The target was a winged helix DNA-binding domain-containing protein.

Target sequence: MIEAFQNINKAFESKVRLGIMAVLMVNEEADFNFLKEQLSLTDGNLASHTRALEELGYIECSKGFVGRKPRTVFRATKQGREAFKSHIEALENFLKST

Starting antibody Fv, numbered sequentially along each chain: VH: DVQLQESGPSLVKPSQTLSLTCSVTGDSIDDRPWSWIRKFPGNRLEYMGYVTYIGRARYNPSLKSRISITRDTSKNQYYLDLNSVTTEDTATYYCANKDGTYWGQGTLVTVSA VL: DIVLTQSPATLSVTPGNSVSLSCRASQSVSDNLHWYQQKSHESPRLLIKAAAELMSGIPSRFSGSGSGTDFTLSINSVETEDFGMYFCQQDYFTNLTFGGGTKLEIK

Computed backbone of the complex, before any changes:
Amino acid sequence: MIEAFQNINKAFESKVRLGIMAVLMVNEEADFNFLKEQLSLTDGNLASHTRALEELGYIECSKGFVGRKPRTVFRATKQGREAFKSHIEALENFLKST
Amino acid sequence: DVQLQESGPSLVKPSQTLSLTCSVTGDSIDDRPWSWIRKFPGNRLEYMGYVTYIGRARYNPSLKSRISITRDTSKNQYYLDLNSVTTEDTATYYCANKDGTYWGQGTLVTVSA
Amino acid sequence: DIVLTQSPATLSVTPGNSVSLSCRASQSVSDNLHWYQQKSHESPRLLIKAAAELMSGIPSRFSGSGSGTDFTLSINSVETEDFGMYFCQQDYFTNLTFGGGTKLEIK
Repeated sequence: MIEAFQNINKAFESKVRLGIMAVLMVNEEADFNFLKEQLSLTDGNLASHTRALEELGYIECSKGFVGRKPRTVFRATKQGREAFKSHIEALENFLKST
Repeated sequence: DVQLQESGPSLVKPSQTLSLTCSVTGDSIDDRPWSWIRKFPGNRLEYMGYVTYIGRARYNPSLKSRISITRDTSKNQYYLDLNSVTTEDTATYYCANKDGTYWGQGTLVTVSA
Repeated sequence: DIVLTQSPATLSVTPGNSVSLSCRASQSVSDNLHWYQQKSHESPRLLIKAAAELMSGIPSRFSGSGSGTDFTLSINSVETEDFGMYFCQQDYFTNLTFGGGTKLEIK
């Protein structure tokens, strides 16, 4: 069905952005280093994709310090969690229509 | 103000299924991953498993296929089922969010003939 | 499975003195190491997350350090309310595990 195909979320066509969201669907939060290590990314690649997800409203970022070390923490927003769930549902529906 | 409360039997016979409920108030259960943890006599903690935002569960391999963690978002509750219990399953059982910032009070379950 | 080995098993201390509790992971867990306190007849309480982040409401005499495989919880000037069990816990891997615990008791 063309409608099921059109419901596939373009933001998640990037495996990096899909992977970031997948980690945040298991964890209430994840810091930059955790995401980098779990997904085997470079700093720049991770920073670019988290910025894109934040601009979409799918994740939020808290920047702070633990001691004197900077720490950046990400959380999925409710909008992002719903977008991820809808994306998985759209893929399931698309497969059923083929 | 998130609050968790465990409920269920305090005594279970060997070979039966231990079934517990965690009731959550102050938050929707589909807005966090939720866990079951138990404390054995002798003060050892065991992480039993958790259910994710999409309702998929992950389990401690040591519990093999004996464990099931499920949820009912309409009741704002999640559940532990532990099959084929033995006296070694005697413990205080806790519900908590996965990050461990909110805990129930714990419920002692004794497995005895 | 990731084994977390805590030492010592029991630590006796006079109030006012400082102590350090050790947690060693069998593989690197990066900074994904958390510390819990559990007093008698209470639920566990998260003290420190991500190796060193002190949780809101926890006294500043508690601190954490380490990364990878070696982690330390420090309590500066132990108070009587600090006695109880201390557990480390990792969530770097899918199978979350606790350490065996350290009992902090009055000397």

All structures and binding effects described here, however plausible, were predicted rather than measured.

Predicted binding under VH K98->D and VL Y92->F was greatly impaired relative to the starting design, which remained the baseline. Originally, VH K98 in CDR-H3 hydrogen-bonded to target N27, while VL Y92 in CDR-L3 lay against target F34 and E37 and hydrogen-bonded to E37 and, through backbone, Q38. No reliable complex emerged for the variant, so the charge reversal and the missing hydroxyl were only possible causes.

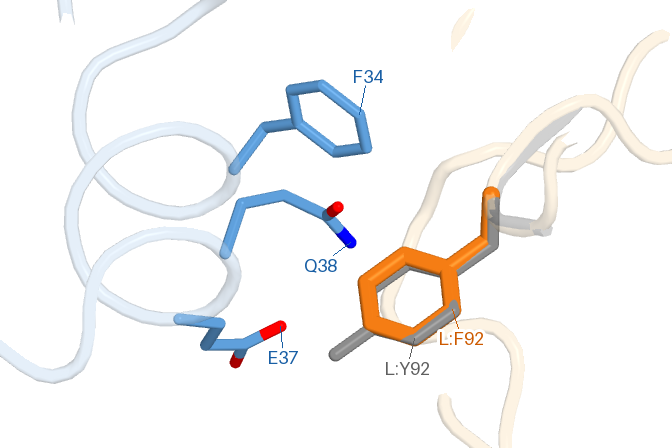
VL Y92->F overlaid on the earlier pose near target F34, E37 and Q38, with the old side chain gray, the new one orange and target residues blue. The close-ups each come from a single predicted structure, whose polar contacts are dashed; the text goes by what most predictions agree on, which may be fewer bonds.

VH D31->N and T52->N, when placed in the baseline, seemed unfavorable to modelled binding. In CDR-H1, the salt bridge from VH D31 to target R81 became a neutral hydrogen bond, whereas VH N52 in CDR-H2 still touched target V26. The lost charge pairing may have outweighed gains elsewhere, including a salt bridge between VH R56 and target E92.

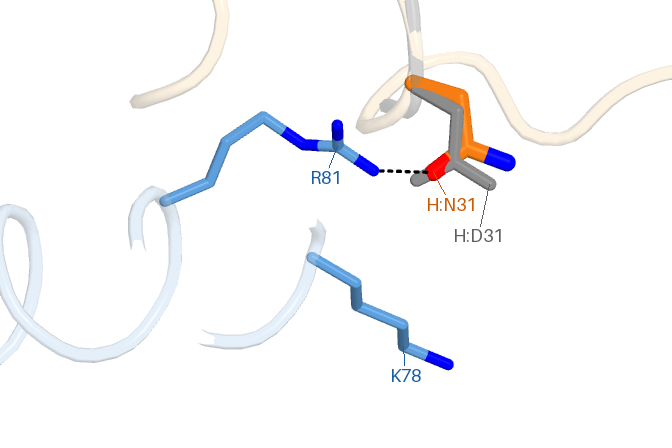
VH D31->N with target K78 and R81.

Computed binding by the VH Y50->F, Y53->I and I54->K variant trailed that of the baseline by a wide margin. In the baseline's CDR-H2, Y50 rested on target V26, Y53 on L24, M25 and R81, and I54 on K85. The variant's placement was too uncertain to read contacts from, although a lysine beside target K85 could have been repelled.

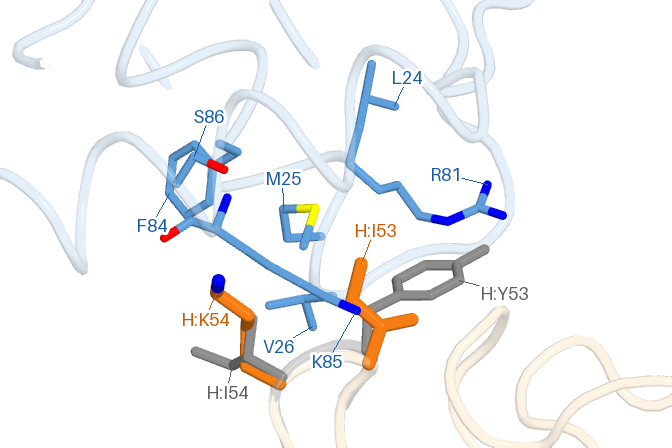
VH Y53->I and I54->K overlaid on the earlier pose near target M25, R81 and K85.

Under VH I54->E with VL K49->R and Y92->N, predicted binding was severely impaired. Glutamate might have paired with target K85, and arginine might have kept the salt bridge from framework residue VL K49 to target E29, but no dependable pose was obtained. Removing the nonpolar bulk of VH I54 and the ring of VL Y92 may have contributed.

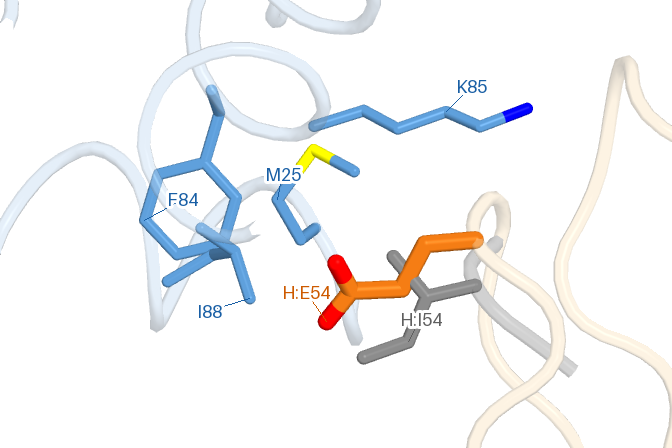
VH I54->E with target M25, F84, K85 and I88.

The combination of VH D99->G and VL D91->S appeared favorable to computed binding and became the baseline. VH D99 in CDR-H3 had held a negative charge close to target E28 and E29. Glycine removed it while keeping the backbone hydrogen bond to E28, and VH K98 gained a hydrogen bond to the backbone of target V26. VL residue 91 only grazed target F34 before and after. Relief of repulsion was the likeliest explanation, though neither substitution was tested alone.

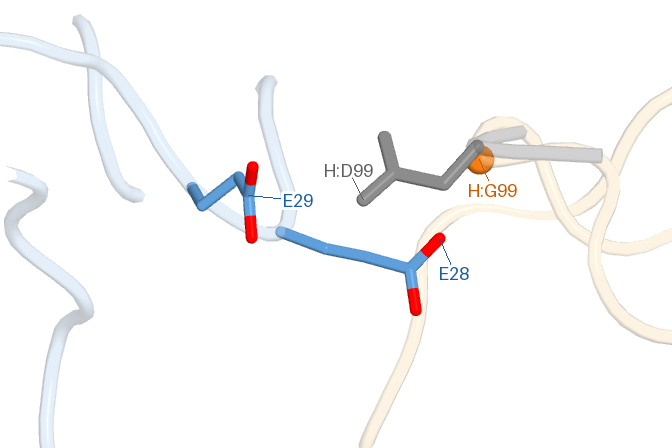
VH D99->G with target E28 and E29.

Modelled binding by the variant carrying VH Y53->A with VL S30->G and Y92->H fell short of the baseline. VH A53 kept the main-chain hydrogen bond to target M25 but gave up the packing against L24, M25 and R81. VL H92 lost the tyrosine's hydrogen bonds and only brushed target F34, E37 and Q38, while VL residue 30 lost a marginal contact with E37. A new salt bridge from VH D30 to target K85 apparently did not offset the loss of both tyrosines.

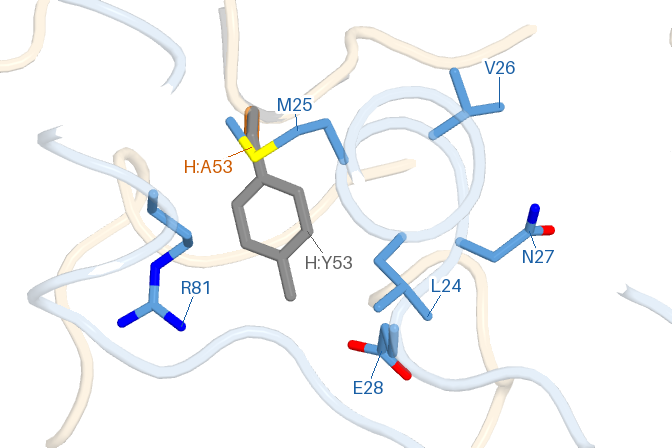
VH Y53->A with target L24, M25 and R81.

Binding under VH T52->S and Y53->I with VL Y92->E was predicted to be much weaker. VH S52, lacking threonine's methyl group, scarcely reached target V26, and VH I53 retained contact with target M25 and R81 but not L24. VL E92 exchanged the tyrosine's packing and hydrogen bonds for a negative charge near target E37, probably adding repulsion to an already thinner interface.

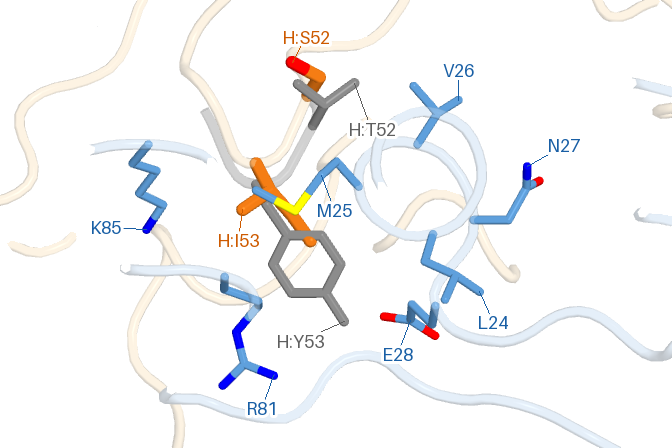
VH T52->S and Y53->I with target L24, M25, V26 and R81.

Introducing VH G99->I with VL A50->I and Y92->E seemed detrimental to predicted binding. VL I50 in CDR-L2 packed against target R71, which alanine had hardly reached. However, VH I99 lost the backbone hydrogen bond to target E28, and VL E92 again faced target E37 with a like charge. The latter change plausibly cost more than the added packing returned.

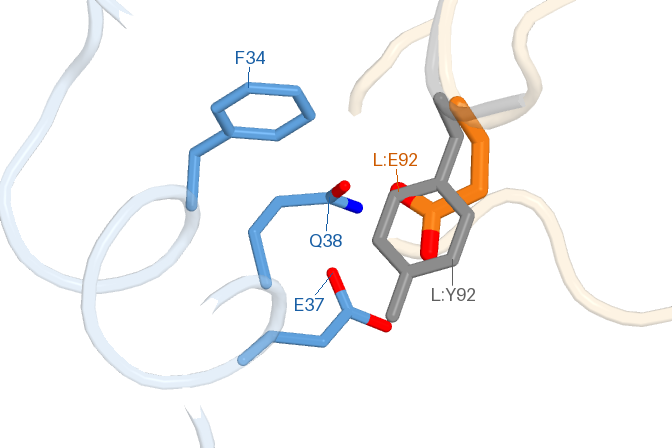
VL Y92->E with target F34, E37 and Q38.

Computed binding by the VH I54->L and VL E53->I variant surpassed that of the baseline, and both substitutions were carried forward. VH L54 extended the contact from target K85 alone to M25 and F84, a nonpolar patch suited to leucine. In CDR-L2, VL I53 gave up a salt bridge with target R71, but it packed against V66 and R71 and removed a negative charge near target E29. Better hydrophobic contact at either site could have accounted for the gain.

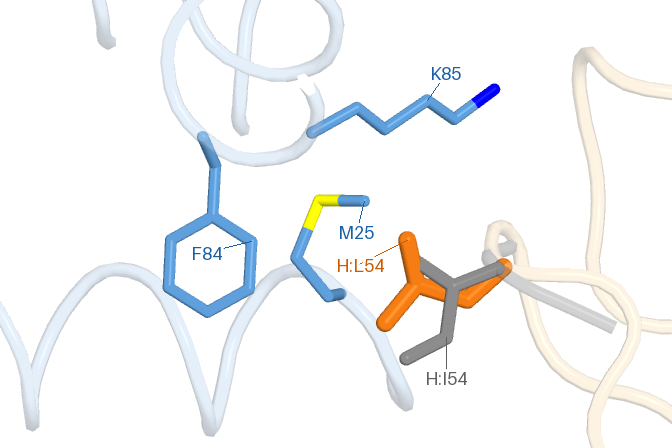
VH I54->L with target M25, F84 and K85.

Modelled binding was impaired under VH R32->L and L54->W. VH L32 in CDR-H1 still lay against target E28 but could not form the arginine's salt bridge. VH W54 kept the leucine's contacts and also reached target I88. The result suggested that charge pairing with E28 was worth more than the extra surface, although a cost from tryptophan's bulk could not be excluded.

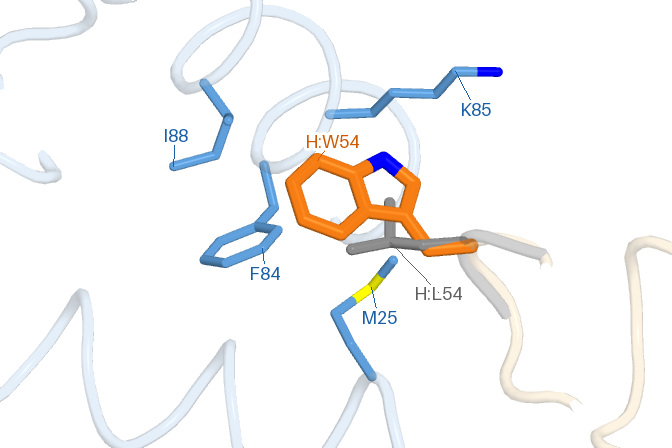
VH L54->W with target M25, F84, K85 and I88.

VH P33->V together with T52->N appeared inconsequential for predicted binding, and the baseline was kept. VH V33 in CDR-H1, which has the backbone NH that proline lacks, gained a backbone hydrogen bond to target E28 and packing against V26. VH N52 touched V26 as threonine had. Meanwhile, the salt bridge from VH R32 to E28 and the contact of VH Y50 with V26 disappeared, so gains and losses may have cancelled.

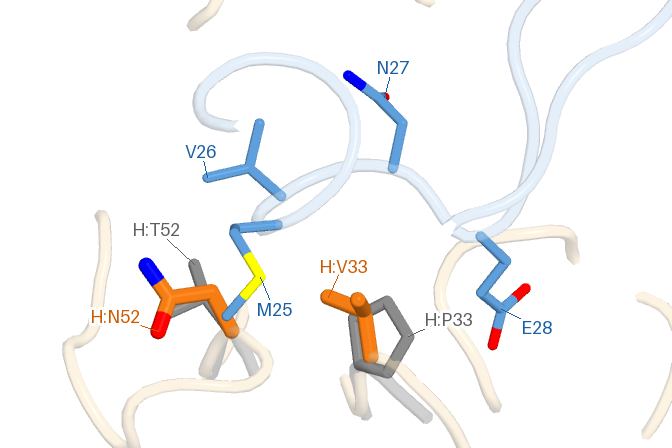
VH P33->V and T52->N with target V26 and E28.

Computed binding by the VL A52->V and S91->T variant resembled that of the baseline, and neither substitution was retained. VL residue 52 remained in only glancing contact with target V66, as did VL residue 91 with target F34. These small increases in size apparently added no useful packing.

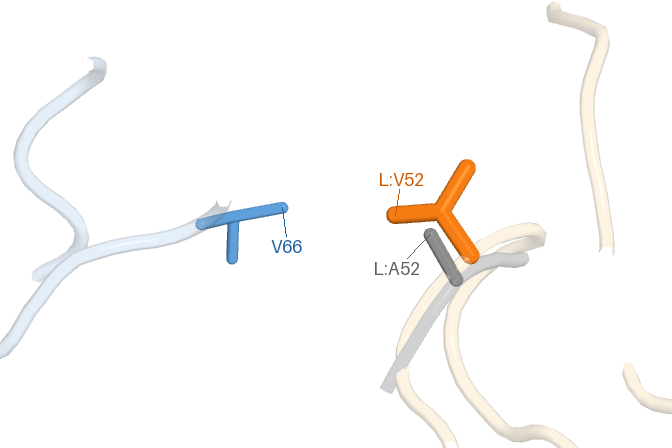
VL A52->V with target V66.

Under VH T52->R with VL K49->F and S91->Y, predicted binding was greatly impaired. VL F49 packed against target E29 and V73 but forfeited the salt bridge to E29. VH R52 still touched target V26, whereas VL Y91 made no consistent contact. The binder shifted on the target, and VH Y53 moved toward target F84 and K85, losing its main-chain hydrogen bond to M25. Added bulk or the lost salt bridge may have displaced it.

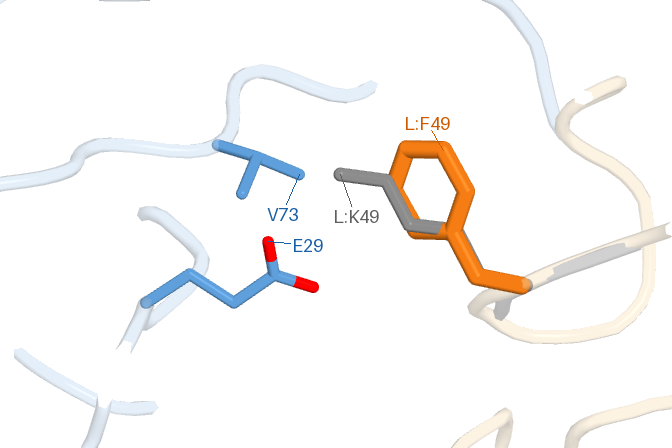
VL K49->F with target E29 and V73, the earlier binder overlaid on the new pose.

VH P33->V and G99->A with VL N32->Y seemed favorable to modelled binding, and this variant became the baseline. In CDR-L1, VL N32 had packed only against target F34. The larger tyrosine packed against target D31 as well and hydrogen-bonded to target D31, N33 and the backbone of F34. VH A99 lost its backbone hydrogen bond to target E28, while VH V33 gained one. Because P33->V had earlier appeared in a neutral variant, the tyrosine was the more likely source of the gain, but it was not isolated.

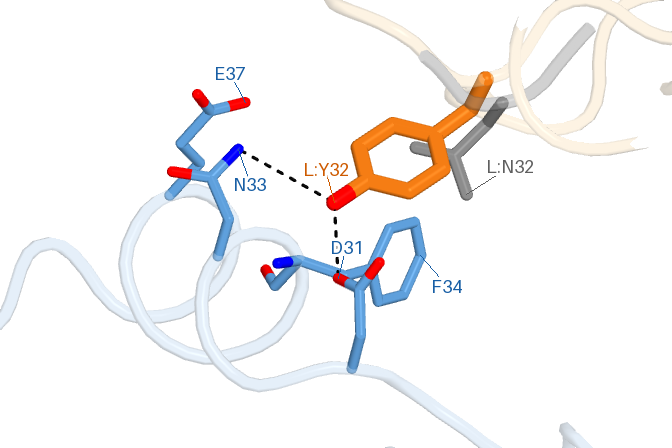
VL N32->Y with target D31, N33, F34 and E37.

Predicted binding by the VH Y53->N and VL Y92->F variant trailed that of the baseline. VH N53 kept the main-chain hydrogen bond to target M25 and contact with M25 and R81, but no longer touched E28. VL F92 lost the hydrogen bond to target E37 and the packing against F34. New bonds to target K85 from VH D30 and the VH N53 backbone apparently did not compensate.

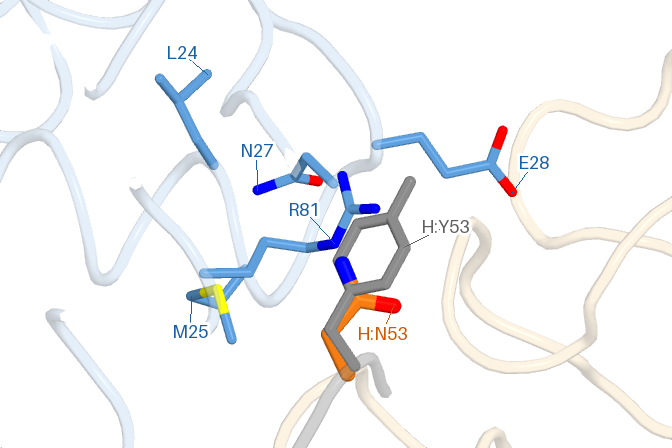
VH Y53->N with target M25, E28 and R81.

The best design overall carried VH P33->V, I54->L and D99->A (by way of glycine) with VL N32->Y, E53->I and D91->S. It had a confidently modelled interface and was predicted to bind far better than the starting design.

Final sequence: VH: DVQLQESGPSLVKPSQTLSLTCSVTGDSIDDRVWSWIRKFPGNRLEYMGYVTYLGRARYNPSLKSRISITRDTSKNQYYLDLNSVTTEDTATYYCANKAGTYWGQGTLVTVSA VL: DIVLTQSPATLSVTPGNSVSLSCRASQSVSDYLHWYQQKSHESPRLLIKAAAILMSGIPSRFSGSGSGTDFTLSINSVETEDFGMYFCQQSYFTNLTFGGGTKLEIK

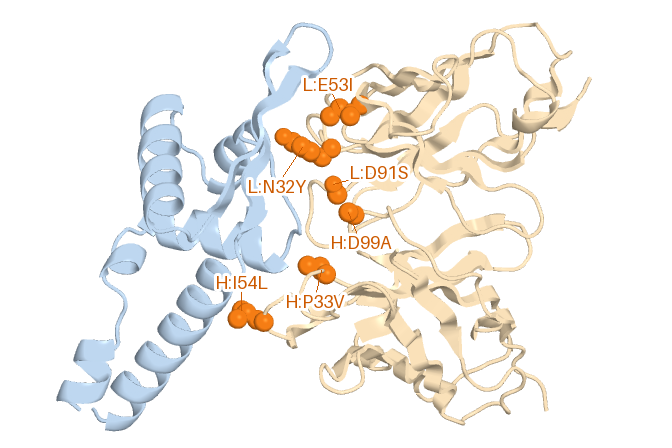
The whole final complex, with the target pale blue, the binder pale orange and side chains that differ from the start as orange spheres.

Although every variant combined substitutions, the predictions favored a consistent pattern. The target's acidic E28 and E29 were best met by positive charges at VH R32 and VL K49, a small uncharged residue at VH 99, and hydrogen bonds from VH N97 and the VH V33 backbone. VH K98 supplied hydrogen bonds to target V26 and N27, and the acidic VH D31 paired with target R81. Medium-sized aliphatic side chains were favored at VH 54, against target M25, F84 and K85, and at VL 53, against target V66 and R71, while VH T52 covered target V26. Tyrosine was preferred at VH 53, against target M25 and R81, and at VL 32 and 92, where packing combined with hydrogen bonding around target D31, N33, F34 and E37.

The predictions argued against acidic residues facing target E28, E29 or E37, and against giving up the salt bridges to E28, E29 or R81. Charge at VH 54, large side chains at VH 52 or VL 91, and any replacement of VH Y53 or VL Y92 occurred only in variants predicted to bind less well.